A histidine on a loop, with the aromatic side chains of a helix and other loops around it, marks this site on the Immunity MXAN-0049 protein domain-containing protein from Chitinophagaceae. The binder is a nanobody. All structures and outcomes here come from computation, and none has been checked by experiment.

Target: MSYYKFKLAVDTIETGRIFPQVQKMTAGYDFDASNSVYAISRETEKLPEYEPNLNHFSLHGRAKLTDILSVSVIHGGFLISEKFKTLLEKFTLPTHKFYPAKVQTKKQFLDYYWLHIICNLSDYVDYPKSTFFVYYNFSKNLGYVDVLSKNELIIKEEKLKSDNPGKTVAIWAEKIYLNSSLNTRFDLFKIGTINSDYFISESLRQSIHEAKITGCDISEANNLIVQ

Starting nanobody: QVQLVESGGGLVQAGGSLRLSCAASGFEVRFQTMAWYRQAPGKEREWVAAIEPYDGITRYADSVKGRFTISRDNAKNTVYLQMNSLKPEDTAVYYCNVPPPFNGPFDEDYWGQGTQVTVSA

Backbone model:
């Protein structure tokens, strides 16, 4: 079964050669509000019980509208058109919610949606087959480390942090073997913690292509093997 | 487009001070880990300091701890590196950096063009 990386389009003609296409909220937006983009960006384990204020995204003046807008003022999902939302509703996604959003252009506010996704598949990683490296003080080249289980990952990362007080250290995955030992048949997902990529199924990839969904970049998932 | 522009470098005598600035565009610095690196002639680029999003936790390399301070001004979308008690070994090109965020749109590091700091004996 083939999976693909799903990324935002970067610096393309169809986006207006602007990345991100949404770089700001409109003037006066309160980032400190309890229902702000800042608040929902921290909701990584459960969907929020509040309705986030997403009515103030500002499209960059040179950006073109696409079905997926690149955005740097909110995290944990995708800013998408109704067209793409309708397409995704036919597929199997992990815990998620579509929140109404407004994107301000030079002329008007347009209806978009924030797709907020809660997904962590770290329990399904085949740790012995996967490859991991130590990220130390933002250097990617501190070498590989053997990790045989999720518990060992936690222990080794805690030891690295304890041995390096005041430093930024983490263990990240380079190549991931993911067990599909079951009916985890998500058409869009991410592993979590050790990897930030989003992956899509072949069927979702094909539907995106057939519907001519704009604003994304889909490529082979060379770093993921689902077994 | 994501752009990082460093400024504030220059020539200073040992014991002196400089403040570097990194003006960011294309994103809000409040949402990202921001870092400073430096590269001396003939050496590998090395990490100097970082400031985390949200709670603003700061971290420093041992060689600069207690002398350098990283800070952030969200309204100006700018990150600073205050460098005090400068030593000749601090001579380097200093780079502003945005490492890949776990939940953000960025897949790769973004770097400024750098600013030269020269500390004379």
């Amino acid at each position: 079964m083939s999976y693909y990386k799903f990324k935002l389009a970067v610096d393309t003609i169809e986006t207006g050669r602007i990345f991100p296409q949404v770089q700001k909220m409109t003037a006066g937006y309160d980032f400190d509000a309890s229902n702000s983009v800042y608040a929902i960006s921290r909701e990584t384990e459960k969907l929020p019980e509040y309705e986030p204020n997403l009515n103030h995204f500002s499209l960059h003046g040179r950006a073109k509208l696409t079905d997926i807008l690149s955005v740097s003022v909110i995290h944990g999902g995708f800013l998408i058109s109704e067209k793409f939302k309708t397409l995704l509703e036919k597929f199997t996604l992990p815990t998620h919610k579509f929140y109404p959003a407004k994107v301000q252009t030079k002329k008007q506010f347009l209806d978009y949606y924030w797709l907020h996704i809660i997904c962590n598949l770290s329990d399904y990683v085949d740790y012995p087959k996967s490859t991991f490296f130590v990220y130390y003080n933002f250097s990617k080249n501190l070498g590989y480390v053997d990790v045989l289980s999720k518990n060992e990952l936690i222990i080794k990362e805690e030891k690295l942090k304890s041995d390096n007080p005041g430093k930024t250290v983490a263990i990240w995955a380079e190549k991931i073997y993911l067990n599909s030992s079951l009916n985890t048949r998500f058409d869009l997902f991410k592993i979590g913690t050790i990897n930030s990529d989003y992956f899509i199924s072949e069927s979702l990839r094909q539907s995106i292509h057939e519907a001519k969904i704009t604003g994304c970049d889909i490529s082979e998932a060379n770093n993921l093997i689902v077994q | 487009q994501v752009q990082l522009v460093e400024s504030g470098g220059g020539l200073v005598q040992a014991g002196g001070s400089l403040r570097l600035s990194c003006a960011a565009s294309g994103f809000e610095v409040r949402f990202q880990t921001m870092a400073w690196y430096r590269q001396a002639p003939g050496k590998e680029r090395e990490w100097v300091a970082a400031i985390e999003p949200y709670d603003g936790i700061t971290r420093y390399a041992d060689s600069v701890k207690g002398r350098f301070t990283i800070s952030r001004d969200n309204a100006k979308n700018t990150v600073y590196l205050q460098m005090n008690s400068l030593k000749p070994e601090d001579t380097a090109v200093y780079y502003c950096n945005v490492p890949p965020p776990f939940n953000g749109p960025f897949d790769e590091d973004y770097w400024g063009q750098g600013t030269q700091v020269t500390v004379s004996a």

Numbering runs sequentially along each chain, without an antibody scheme. Each mutant is compared with the template, the best design so far.

Problem. Suppose A50T+D107F is introduced. What happens to binding?

Solution. Predicted binding decreases. In the template, CDR3 Asp107 forms a salt bridge with target Lys7, while CDR2 Ala50 only grazes target Phe138. The mutant has no reliable pose. Phenylalanine cannot pair with lysine's charge, a plausible cost, but the two substitutions cannot be judged separately. Both are dropped.

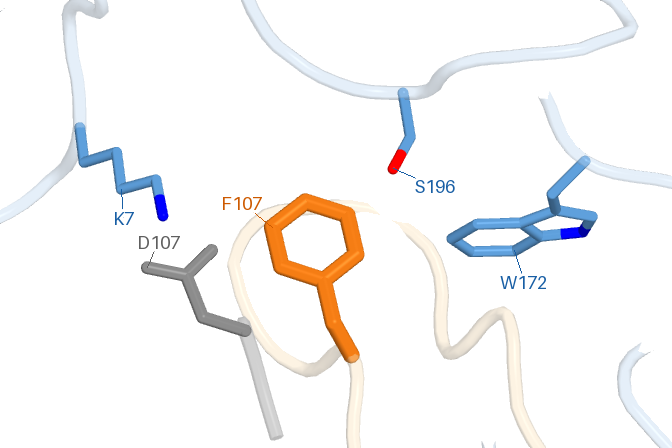
D107F near target Lys7, Trp172 and Ser196, with the old side chain gray, the new one orange and target residues blue. These views use one predicted model apiece and draw its polar contacts as dashes; some don't hold up in repeat predictions, and the text doesn't count them.

Problem. Does F106V make a stronger binder, a weaker one, or no difference?

Solution. A much weaker binder is predicted, so the template stays. CDR3 Phe106 rests against target Phe19, and with valine the complex cannot be placed confidently. A short, branched side chain probably cannot replace that contact between rings.

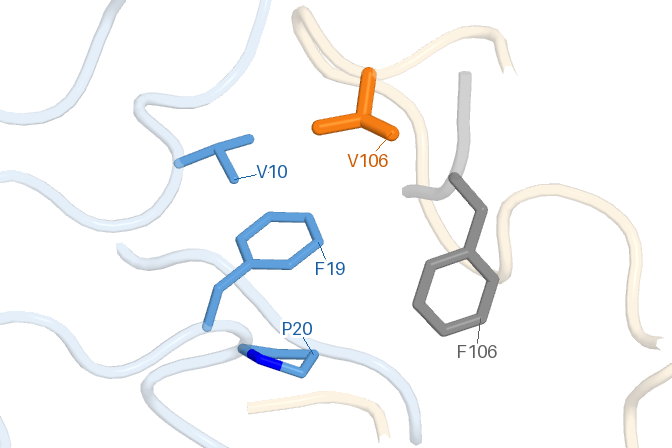
F106V laid onto the template's pose, with target Val10, Phe19 and Pro20.

Problem. What happens to target binding when the nanobody carries N103G?

Solution. Modelled binding deteriorates sharply, and Asn103 is kept. This CDR3 residue hydrogen-bonds to target Lys190. Glycine removes the amide and adds flexibility, either of which could explain the mutant's uncertain pose.

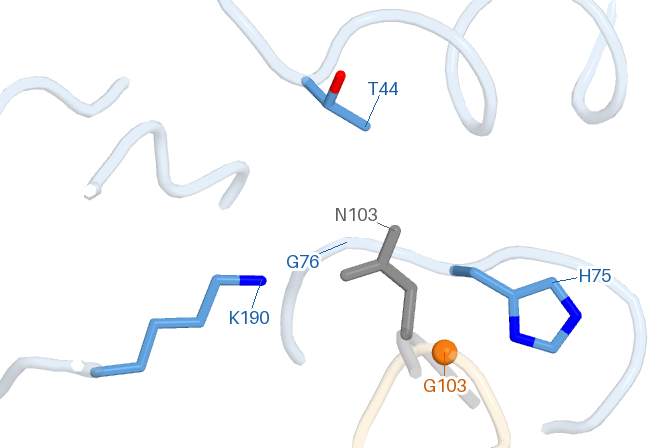
N103G with target Thr44, His75, Gly76 and Lys190.

Problem. How does binding respond to G26N?

Solution. Predicted binding falls steeply, and the substitution is discarded. The backbone of CDR1 Gly26 hydrogen-bonds to target Ser72, whereas the mutant finds no dependable pose. Asparagine may be too large or polar for so close an approach.

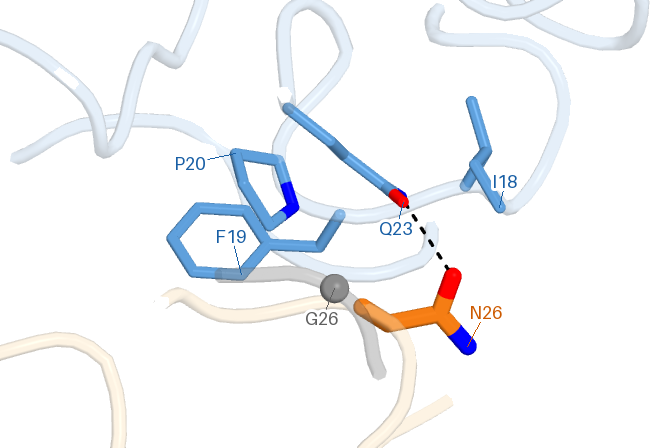
G26N with target Ile18, Phe19, Pro20 and Gln23.

Problem. Is the P100I mutant stronger, weaker or unchanged?

Solution. Weaker, by prediction, so Pro100 stays. This CDR3 proline only brushes target Trp172, and isoleucine makes no lasting contact. Elsewhere, binder Arg30 loses target Tyr38 and binder Phe31 loses target His75. Proline's rigidity may therefore help position the loops.

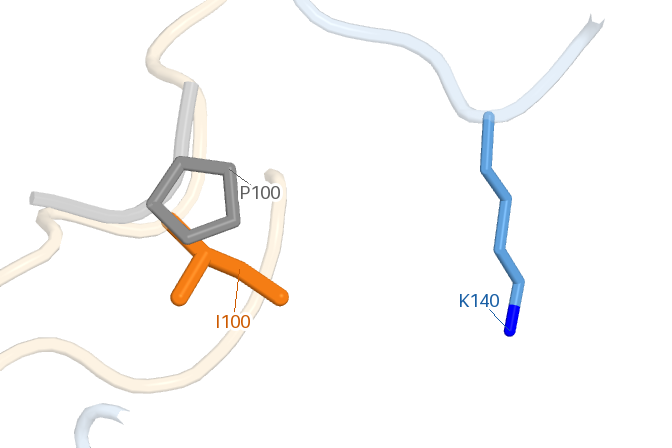
P100I with target Lys140.

Problem. What becomes of binding when the nanobody carries F31W+T33V?

Solution. Computed binding deteriorates greatly, and neither substitution is kept. In CDR1, Phe31 nestles among the target's own Phe31, Val37, Tyr38, Val73 and His75, while Thr33 touches target Phe138. The mutant's placement is unresolved. Tryptophan may overfill the space, although the loss of threonine's hydroxyl could also matter.

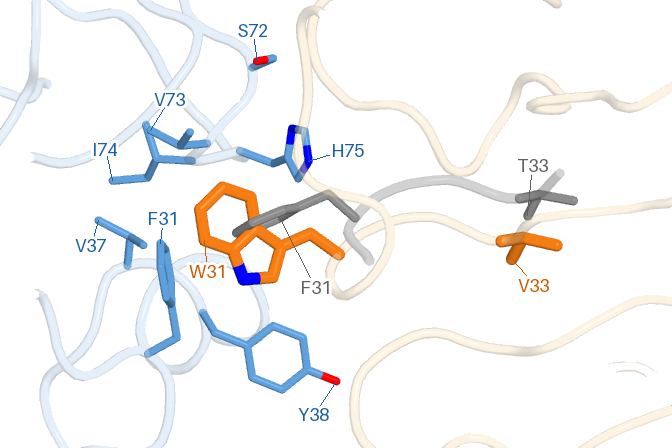
F31W+T33V with target Phe31, Val37, Tyr38 and Ser72 through His75.

Problem. Suppose F106L is introduced. What happens to binding?

Solution. Predicted binding decreases sharply, leaving the template in place. The contact of Phe106 with target Phe19 again gives way to an unreliable pose. Since leucine and valine are both hydrophobic, the position seems to need the ring's flat face or reach as well.

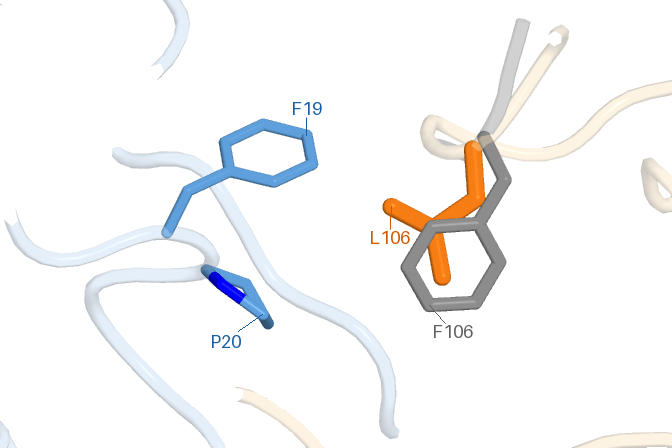
F106L with target Phe19 and Pro20.

Problem. Where does F27S belong: stronger, weaker or no change?

Solution. It is predicted to be far weaker and is set aside. CDR1 Phe27 hardly meets target Ser72, so its contacts do not explain why serine leaves the pose uncertain. The ring may support CDR1 from within.

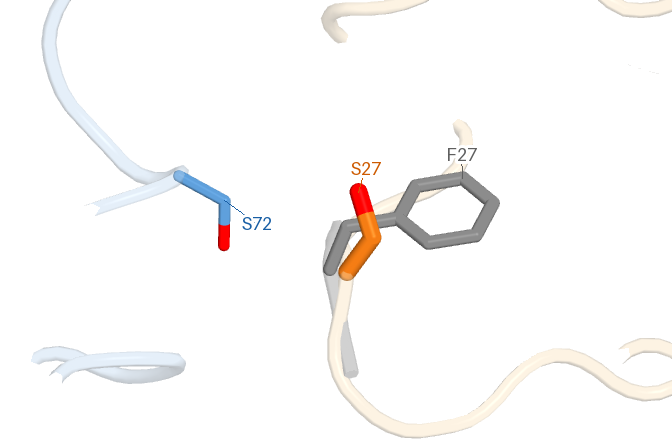
F27S laid onto the template's pose, with target Ser72.

Problem. How does the nanobody bind when it carries G104K?

Solution. Much less well in the model, so Gly104 remains. This CDR3 glycine only skims target His75, and the mutant has no convincing pose. A long, charged side chain may crowd the interface, or the loop may need glycine's backbone freedom.

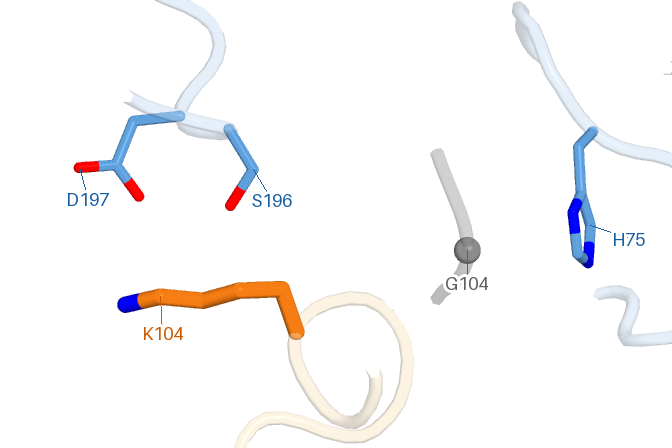
G104K laid onto the template's pose, with target His75, Ser196 and Asp197.

Problem. What does introducing R59K do to binding?

Solution. Predicted binding drops steeply, and arginine is retained. CDR2 Arg59 lies against target Gly166, while the lysine mutant cannot be positioned reliably. Both residues are positive, which suggests that arginine's broad, flat guanidinium group matters.

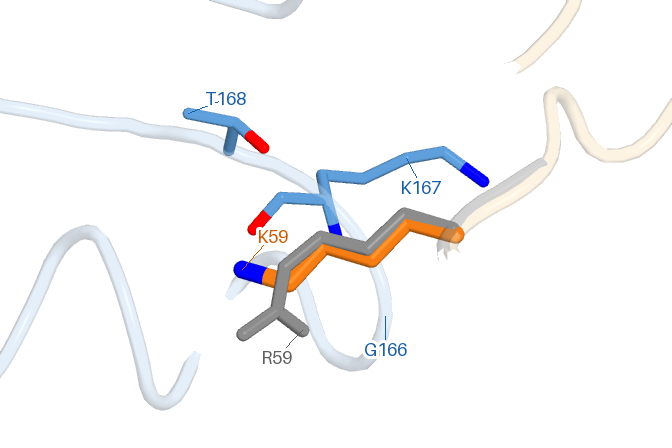
R59K laid onto the template's pose, with target Gly166, Lys167 and Thr168.

Problem. Does Q32E count as stronger, weaker or unchanged?

Solution. Far weaker, by prediction, and the template stands. CDR1 Gln32 makes only marginal contact with target His75, and glutamate yields no trustworthy pose. The two side chains are similar in shape, so the new negative charge may be costly to shield from water.

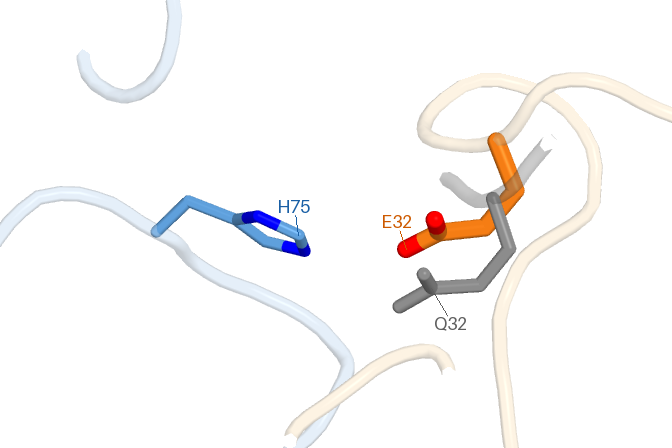
Q32E with target His75.

Problem. What happens to target binding when the nanobody carries F31M?

Solution. Modelled binding improves, and this mutant becomes the template. Binder Phe31 touched target Phe31, Val37, Tyr38, Val73 and His75, whereas Met31 settles against Val73 and Ile74. A flexible hydrophobic chain may fit this loop better than a rigid ring, consistent with tryptophan's possible crowding.

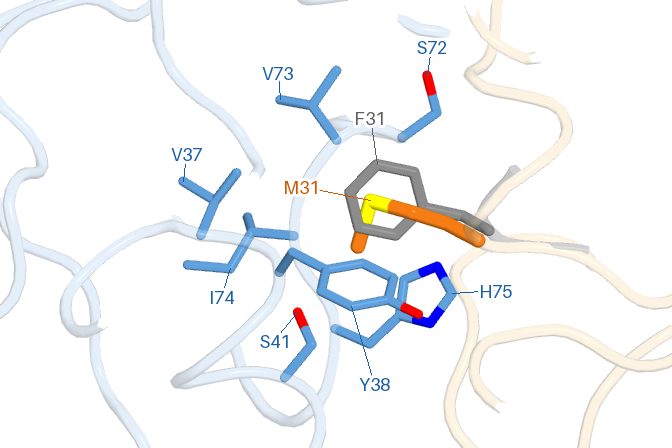
F31M with target Val37, Tyr38, Ser41 and Ser72 through His75.

Problem. Suppose Q32F is introduced next. What happens to binding?

Solution. Predicted binding increases, and Phe32 joins Met31 in the template. With Met31 present, Gln32 hydrogen-bonds to target His75. Phenylalanine trades that bond for packing against Ser72 and His75, and binder Phe102 gains contact with target Gly192. Together with the glutamate result, this suggests that an uncharged ring suits the histidine's surroundings.

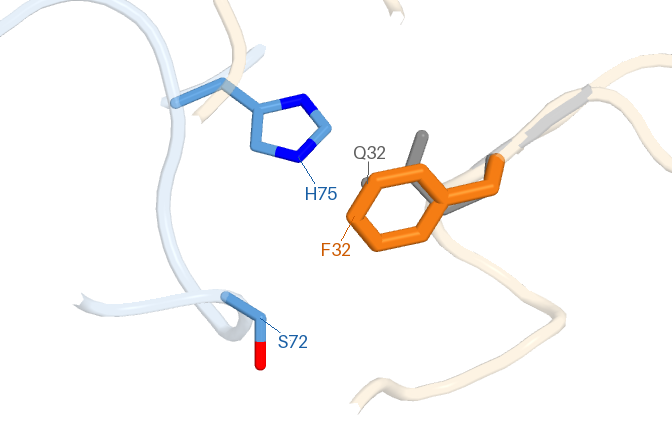
Q32F with target Ser72 and His75.

Problem. Is G26A+Y54F a stronger binder, a weaker one, or unchanged?

Solution. A stronger binder is predicted, and both substitutions are kept. Ala26 preserves the backbone hydrogen bond to target Ser72 and adds contact with Gln23, so a methyl apparently fits where asparagine may not. CDR2 Phe54 retains tyrosine's backbone hydrogen bond to target Tyr38 and its packing against Tyr38 and Arg42, and also meets Ser41. Neither substitution can be credited alone.

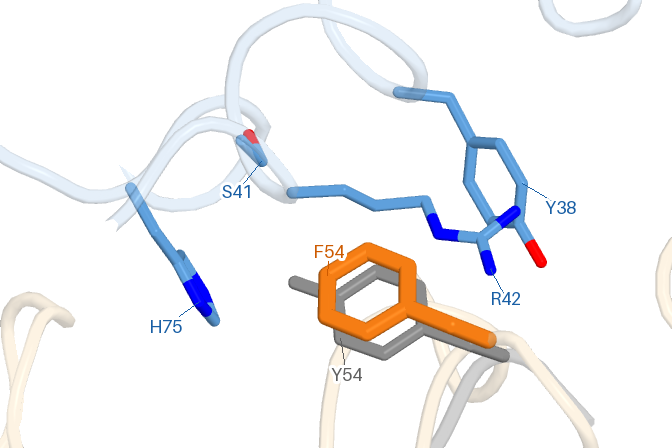
Y54F with target Tyr38, Ser41, Arg42 and His75.

The best design carries G26A+F31M+Q32F+Y54F. It has a confidently modelled interface and is predicted to bind far better than the start.

Final nanobody: QVQLVESGGGLVQAGGSLRLSCAASAFEVRMFTMAWYRQAPGKEREWVAAIEPFDGITRYADSVKGRFTISRDNAKNTVYLQMNSLKPEDTAVYYCNVPPPFNGPFDEDYWGQGTQVTVSA

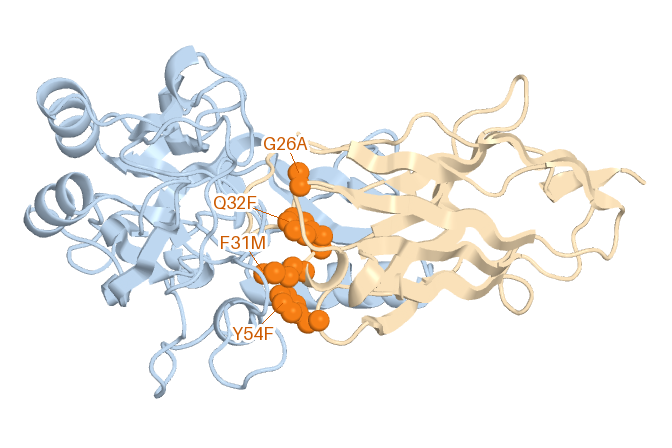
The whole final complex, with the target pale blue, the binder pale orange and side chains that differ from the start as orange spheres.

The predictions favor uncharged packing around the target's Ser72–His75 loop, with a flexible methionine at binder position 31, an aromatic ring at 32 and a small residue at 26. They also favor Phe106 against target Phe19 and Arg59 against target Gly166. The best design holds a ring at 54 against the target's Tyr38–Arg42 helix and keeps Asp107 paired with target Lys7, though neither position is tested alone.

Binder Phe27, Pro100, Asn103 and Gly104 appear worth preserving, perhaps for loop shape. The models disfavor asparagine at 26, glutamate at 32, lysine at 59 or 104, valine or leucine at 106, and possibly extra bulk at 31.